The target is the ribonuclease P protein component from a Patescibacteria bacterium.

Target sequence: MLKRKHRLPVRAKITRSSSHKSRTFRLIIYKNNNPFSRFGFVIGKKIDKRAVVRNRTKRVMRSCIEEMLPKIENGYDMLFILQKNAVGQKRESFYSEIENLFKELKLIK

Starting minibinder sequence: HEELISAHKQGAAHMFFLALVEVDPEARPELEAAFREIERTGTLSARERFRRVLQRFLKDQPPDLLEFFQEIDAQ

Co-folded model of the target and the binder:
Amino acid sequence: MLKRKHRLPVRAKITRSSSHKSRTFRLIIYKNNNPFSRFGFVIGKKIDKRAVVRNRTKRVMRSCIEEMLPKIENGYDMLFILQKNAVGQKRESFYSEIENLFKELKLIK
Amino acid sequence: HEELISAHKQGAAHMFFLALVEVDPEARPELEAAFREIERTGTLSARERFRRVLQRFLKDQPPDLLEFFQEIDAQ
């Protein structure tokens, strides 16, 4: 009877998400087994209460991903959770920060 | 006799747990307990309980987060 072995807290080979801290954001990433990747961008009201600022910050970051998209590995769900010091960061700084993290994680083709 | 969930559904739940705790650290005790039940059992009922806890905390978060979770969970 295998019931005693069912007490292990984690099933073998369960795919798990990972969390990676960067200077202006945290990236949560999960392998999705699809032929494409999906991207989400979140910035909470406690980071900045002005919706215009939050939406602009997300738009700048999304444009960096759109430009990088041809060289980004497929098959991942990626959520960018923006931190306080992301507000007002220039597009070029976002691009470099994202590209450097993606190279470290082997997410660049 | 409990129905089991796929490894993908368990992985998606882990992503939702990590994301929500990052934006709302006060959710961690309750959300972590519900997530650990998924890890322990792998059951649909544990996932349903986790979803109810998650949704309760999500109502105070940016709607972009809920939309992203719904997109992931649809597959």

All structures and binding effects here are model predictions, not experimental findings.

## Candidate 1

The starting design serves as the template, the best design so far. Is D to E at position 64 predicted to benefit binding? Yes, and it is carried forward. In the binder's fourth helix, D64 forms a salt bridge with target K58. The longer glutamate keeps it and also rests against target V42, so extra reach may explain the gain.

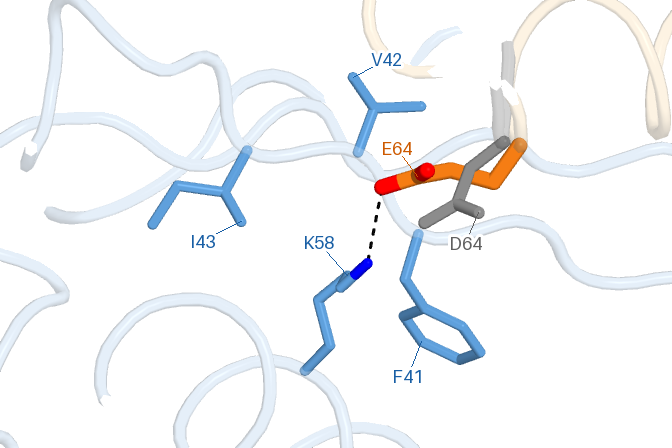
D to E at binder position 64 near target V42 and K58, with the old side chain gray, the new one orange and target residues blue. These views use one predicted model apiece and draw its polar contacts as dashes; only those that persist from model to model count as bonds in the text.

## Candidate 2

Does the model class V to A at position 23 as affinity-enhancing, affinity-reducing or neutral? Strongly affinity-reducing, so it is dropped. V23, in the first helix, leans on target I81, a hydrophobic contact that alanine may be too short to make. The variant has no reliable placement, leaving its contacts unknown.

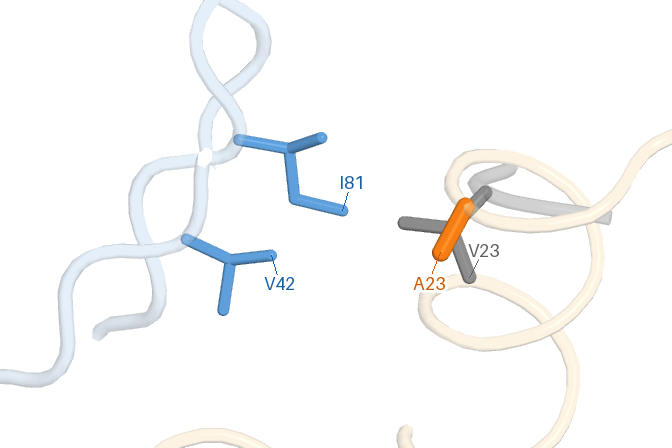
V to A at binder position 23, with target V42 and I81.

## Candidate 3

With H to W at position 14, is the predicted binder stronger or weaker than the template? Weaker, and the template stands. H14, in the first helix, lies against target R16 and S17 and hydrogen-bonds to the S17 backbone. Tryptophan keeps the S17 contacts but loses R16, which may account for the decline.

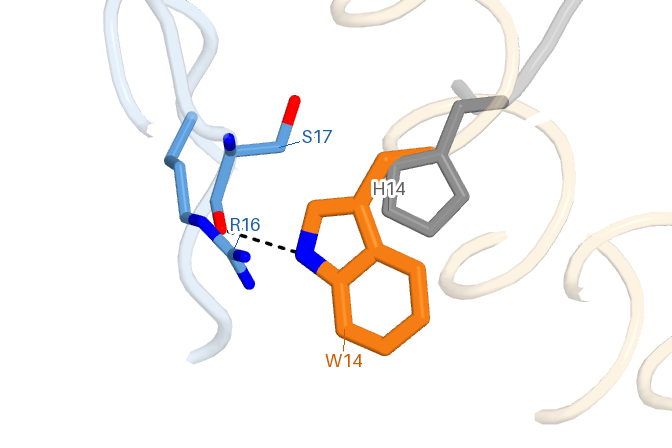
H to W at binder position 14, with target R16 and S17.

## Candidate 4

What verdict does the model give M to F at position 15? Favourable; predicted binding goes up, and this becomes the template. From the first helix, M15 touches target I28, Y30, D77 and M78, and its backbone hydrogen-bonds to S17. Phenylalanine gives up that bond, D77 and M78, but packs against S17, I28, I29, Y30 and L79. A rigid aromatic ring plausibly suits these largely hydrophobic strands.

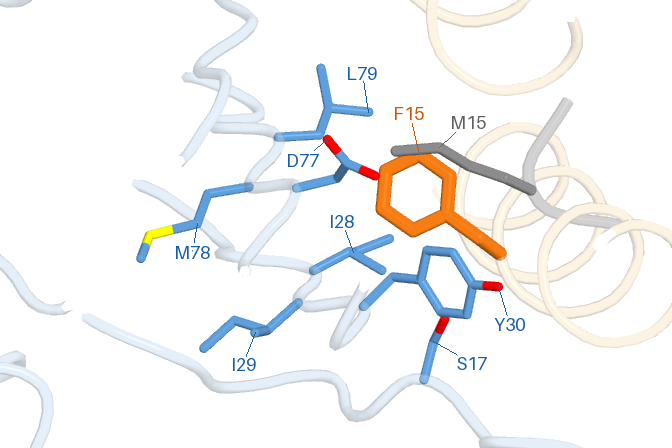
M to F at binder position 15, with target S17, I28, Y30 and L79 among those drawn.

## Candidate 5

Does I to V at position 72 raise predicted binding? It doesn't; it lowers it sharply and is set aside. I72, in the fourth helix, contacts target Y30 and D77, while the smaller valine reaches only D77. Binder H8 also loses its backbone hydrogen bond to Y30, Q10 leaves target I14, and Q75 loses a hydrogen bond to target R38. Weakened support around Y30 may contribute in this background.

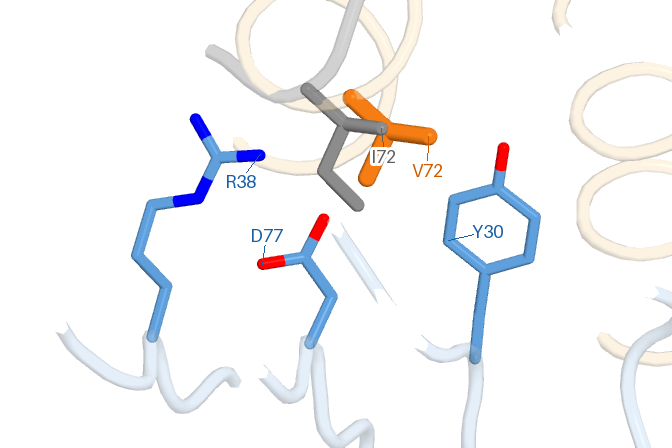
I to V at binder position 72, with target Y30, R38 and D77.

## Candidate 6

Can H to R at position 14 be expected to benefit binding? No, it is detrimental and is not kept. In this template, H14 hydrogen-bonds to target R16 as well as packing against it. Arginine retains only the S17 contacts, and binder E39 loses its salt bridge with R16. Repulsion between the arginines could add to the cost of losing histidine.

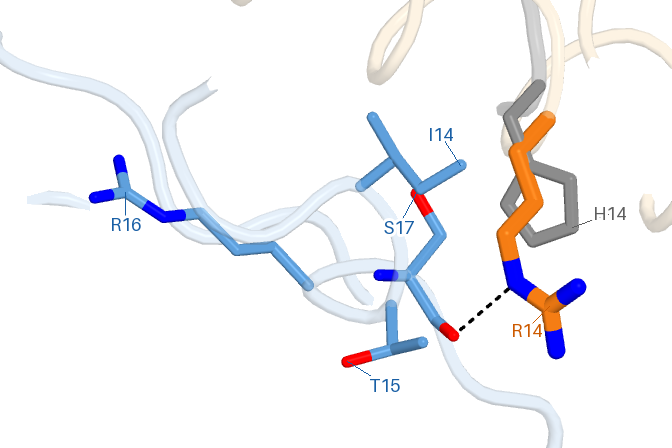
H to R at binder position 14, with target I14 through S17.

## Candidate 7

How should A to L at position 34 be classed for predicted affinity? As strongly affinity-reducing, so alanine stays. Neither residue at this second-helix position makes lasting contact with the target. Binder Q75 loses its hydrogen bond to target R38, but that hardly explains so large a drop. Leucine might crowd the binder's own fold.

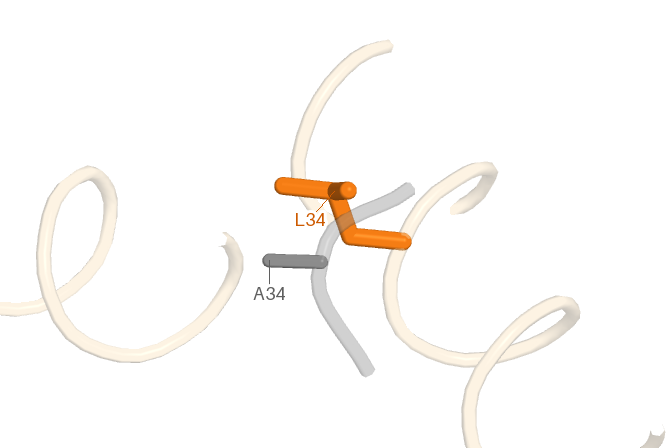
A to L at binder position 34, with no target residue close enough to draw.

## Candidate 8

Which better describes the modelled variant with E to R at position 48, a stronger binder or a weaker one? Neither; it is about level with the template, which is retained. This third-helix position has no consistent target contact before or after, which probably explains why reversing its charge matters so little.

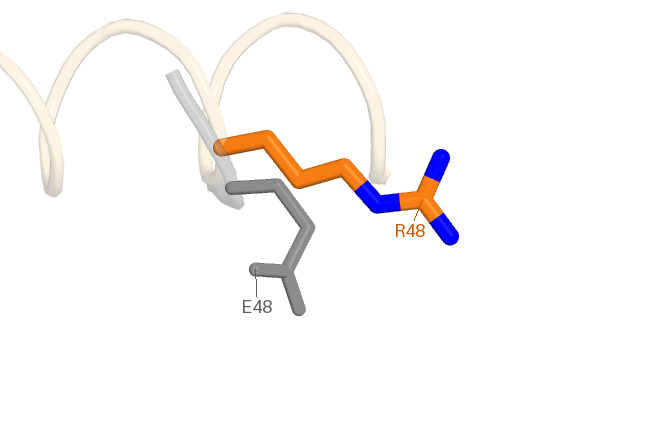
E to R at binder position 48, with no target residue near enough to show.

## Candidate 9

What is the computed verdict on K to P at position 59? Unfavourable; binding falls steeply, and the substitution is discarded. K59 makes no lasting target contact, yet the variant cannot be placed with confidence. Proline lacks the backbone NH that helices use for hydrogen bonding, so it may distort the third helix.

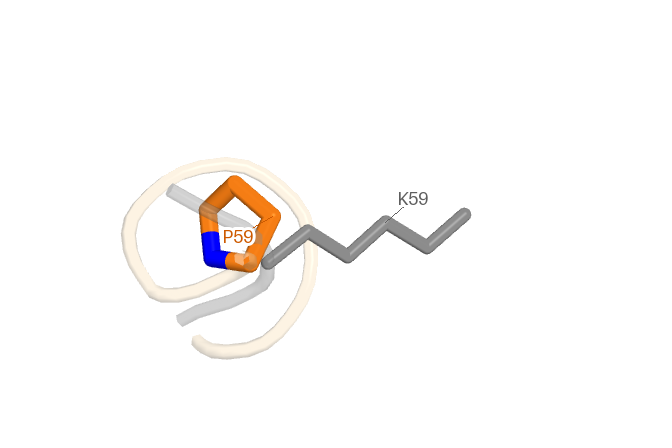
K to P at binder position 59, laid onto the earlier design's pose, with no target residue close enough to draw.

## Candidate 10

Does H to F at position 14 raise binding in the model? No, it lowers it greatly, and histidine stays. Phenylalanine still touches target S17 but loses R16 and, lacking polar ring atoms, histidine's hydrogen bonds. Binder H8 also loses contacts with target Y30, and Q10 with target I14. A ring alone appears insufficient here.

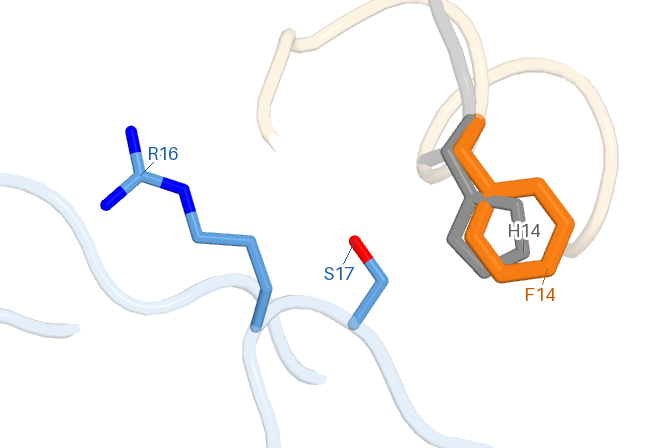
H to F at binder position 14, with target R16 and S17.

## Candidate 11

Taken together, are Q to N at position 55, L to A at position 66 and I to V at position 72 predicted to be beneficial? Yes, and all three enter the template. Positions 55 and 66, in the third and fourth helices, have no sustained target contact before or after. This time V72 keeps isoleucine's contacts with both target Y30 and D77. Binder V23 gains a backbone hydrogen bond to target K46, while Q75 loses its bond to target R38.

Valine alone fares badly in candidate 5, so its effect seems to depend on its companions, perhaps through how the helices settle. No single substitution can take the credit.

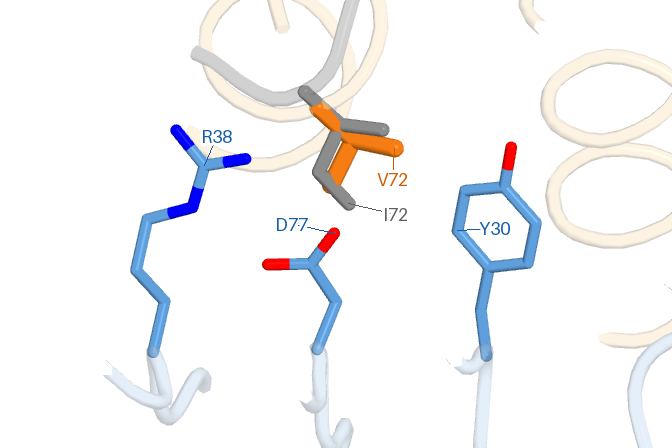
I to V at binder position 72, with target Y30, R38 and D77.

## Candidate 12

Is the combination of L to T at position 18, E to Y at position 22 and E to I at position 64 predicted to enhance affinity, reduce it or leave it alone? It reduces it severely, and none is kept. In the template, L18 touches target S17, E22 contacts target I81 and pairs with R26, and E64 pairs with target K58. The variant has no dependable pose. Removing the acidic partners of these basic residues is a plausible cause, but the substitutions cannot be judged separately.

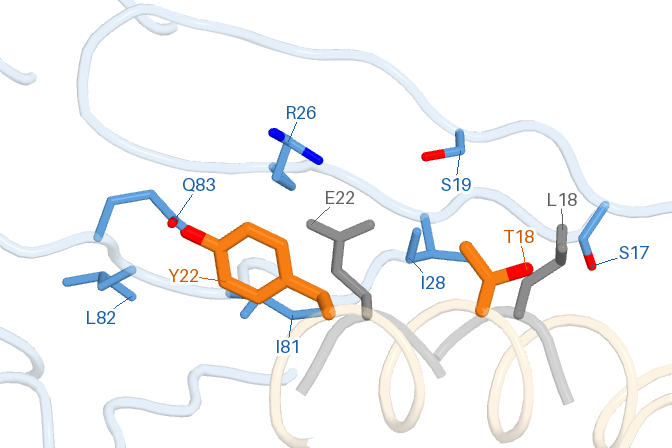
L to T at binder position 18 and E to Y at position 22, laid onto the earlier design's pose, with target residues including S17, R26, I28 and I81.

## Candidate 13

Does H to Q at position 14 give a stronger or a weaker predicted binder? A weaker one, so the template is unchanged. Glutamine preserves the packing against target S17 and the hydrogen bond to its backbone. It loses target R16, however, and so does binder E39. Polarity alone does not seem to replace histidine's fit.

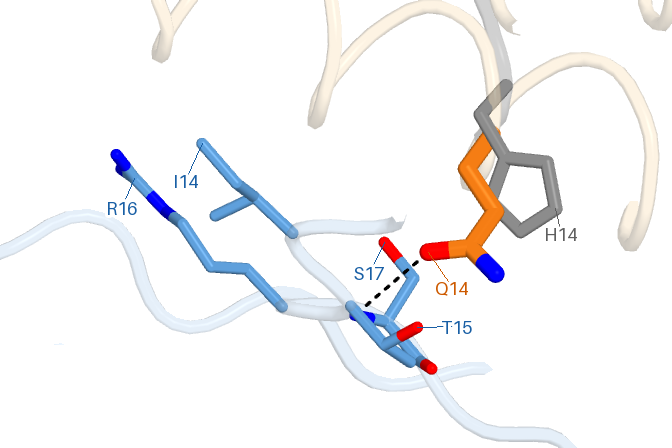
H to Q at binder position 14, with target I14 through S17.

## Candidate 14

What verdict does H to D at position 14 receive? Unfavourable; predicted binding goes down, and it is not adopted. A negative charge might seem to suit target R16, but aspartate only grazes S17 and makes none of histidine's hydrogen bonds. It may simply be too short.

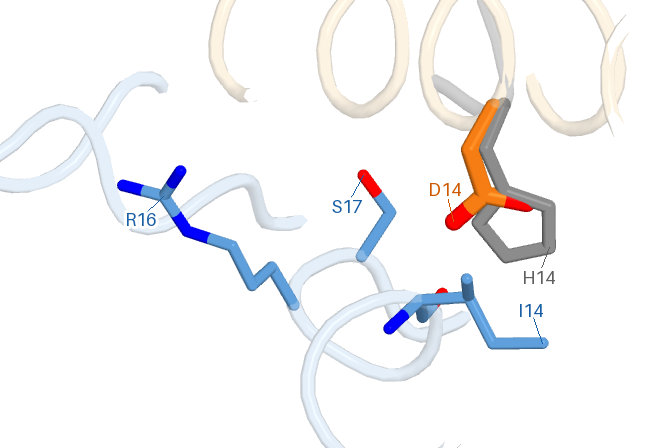
H to D at binder position 14, with target I14, R16 and S17.

## Candidate 15

Is V to Y at position 72 expected to raise binding? It isn't; it lowers it greatly, and valine remains. V72 sits against target Y30 and D77, whereas tyrosine finds no stable contact and the binder shifts. Binder H8 loses its hold on Y30, and new contacts from F15 and L18 do not compensate. The ring is probably too bulky for this site.

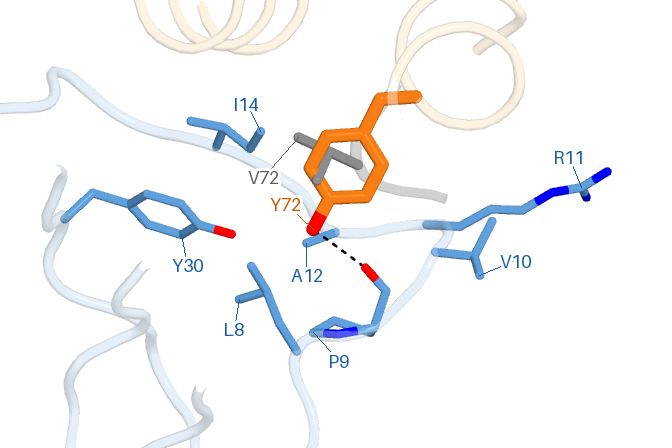
V to Y at binder position 72, with the old binder laid onto the new pose and target residues including R11, I14 and Y30.

## Candidate 16

Can A to I at position 19 be regarded as beneficial in the model? No, it is highly detrimental and is left out. A19, in the first helix, just brushes target I28, L79 and I81. Isoleucine packs against I28 and L79, but binder H8 loses its hydrogen bonds and packing with target Y30. The added bulk may wedge the helix away.

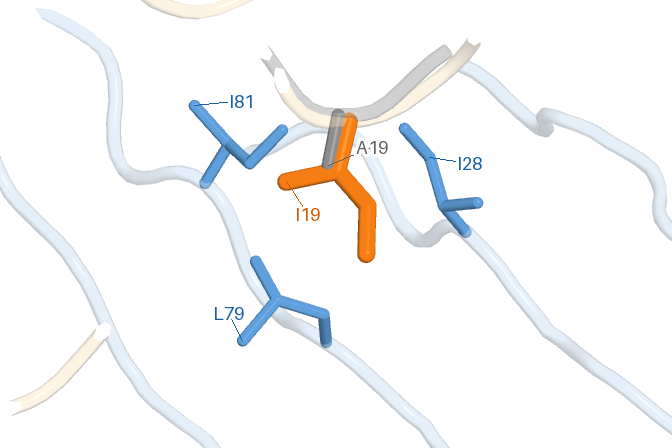
A to I at binder position 19, with target I28, L79 and I81.

## Candidate 17

Where does H to F at position 8 fall: affinity-enhancing, affinity-reducing or neutral? It is predicted to be strongly affinity-reducing and is not kept. H8, in the first helix, packs against target Y30 and hydrogen-bonds to it through both side chain and backbone. Phenylalanine holds no contact, and binder Q10 leaves target I14. Binder A12 now touches Y30 and new backbone bonds form to target T15 and S17, but these apparently cannot replace the polar anchor.

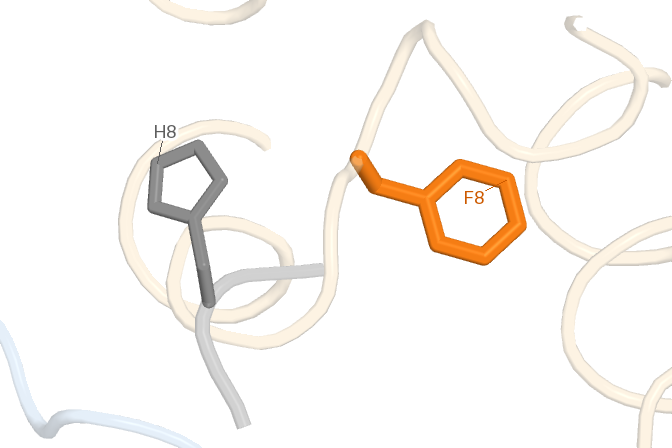
H to F at binder position 8, with the old binder laid onto the new pose and no target residue close enough to draw.

## What this target wants

The best design is candidate 11, with a confidently modelled interface and far better predicted binding than the start. It carries F15, N55, E64, A66 and V72.

Final sequence: HEELISAHKQGAAHFFFLALVEVDPEARPELEAAFREIERTGTLSARERFRRVLNRFLKDQPPELAEFFQEVDAQ

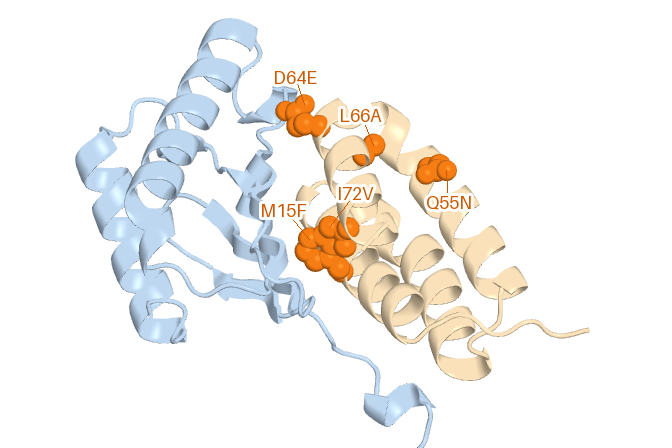
The final complex, with the target pale blue, the binder pale orange and side chains that differ from the start as orange spheres.

The predictions favour a hydrophobic centre supplied by the binder's first and fourth helices. Aromatic F15 covers target I28, Y30 and L79, small A19 seems to leave needed room, and V23 meets target I81. Binder L65 and F68, never varied, pack around target V42 and L79. Position 72 suits a branched aliphatic residue against target Y30 and D77, with valine favoured only alongside N55 and A66.

Around this centre, the predictions favour histidine at binder position 8 for target Y30, and at position 14 for target R16 and S17, where every replacement tried loses R16 and does worse. Binder E22, E39 and E64 pair with target R26, R16 and K58, though only position 64 is tested alone.

The models argue against added bulk at binder positions 19, 34 and 72, alanine at 23, proline at 59, and replacing either interface histidine.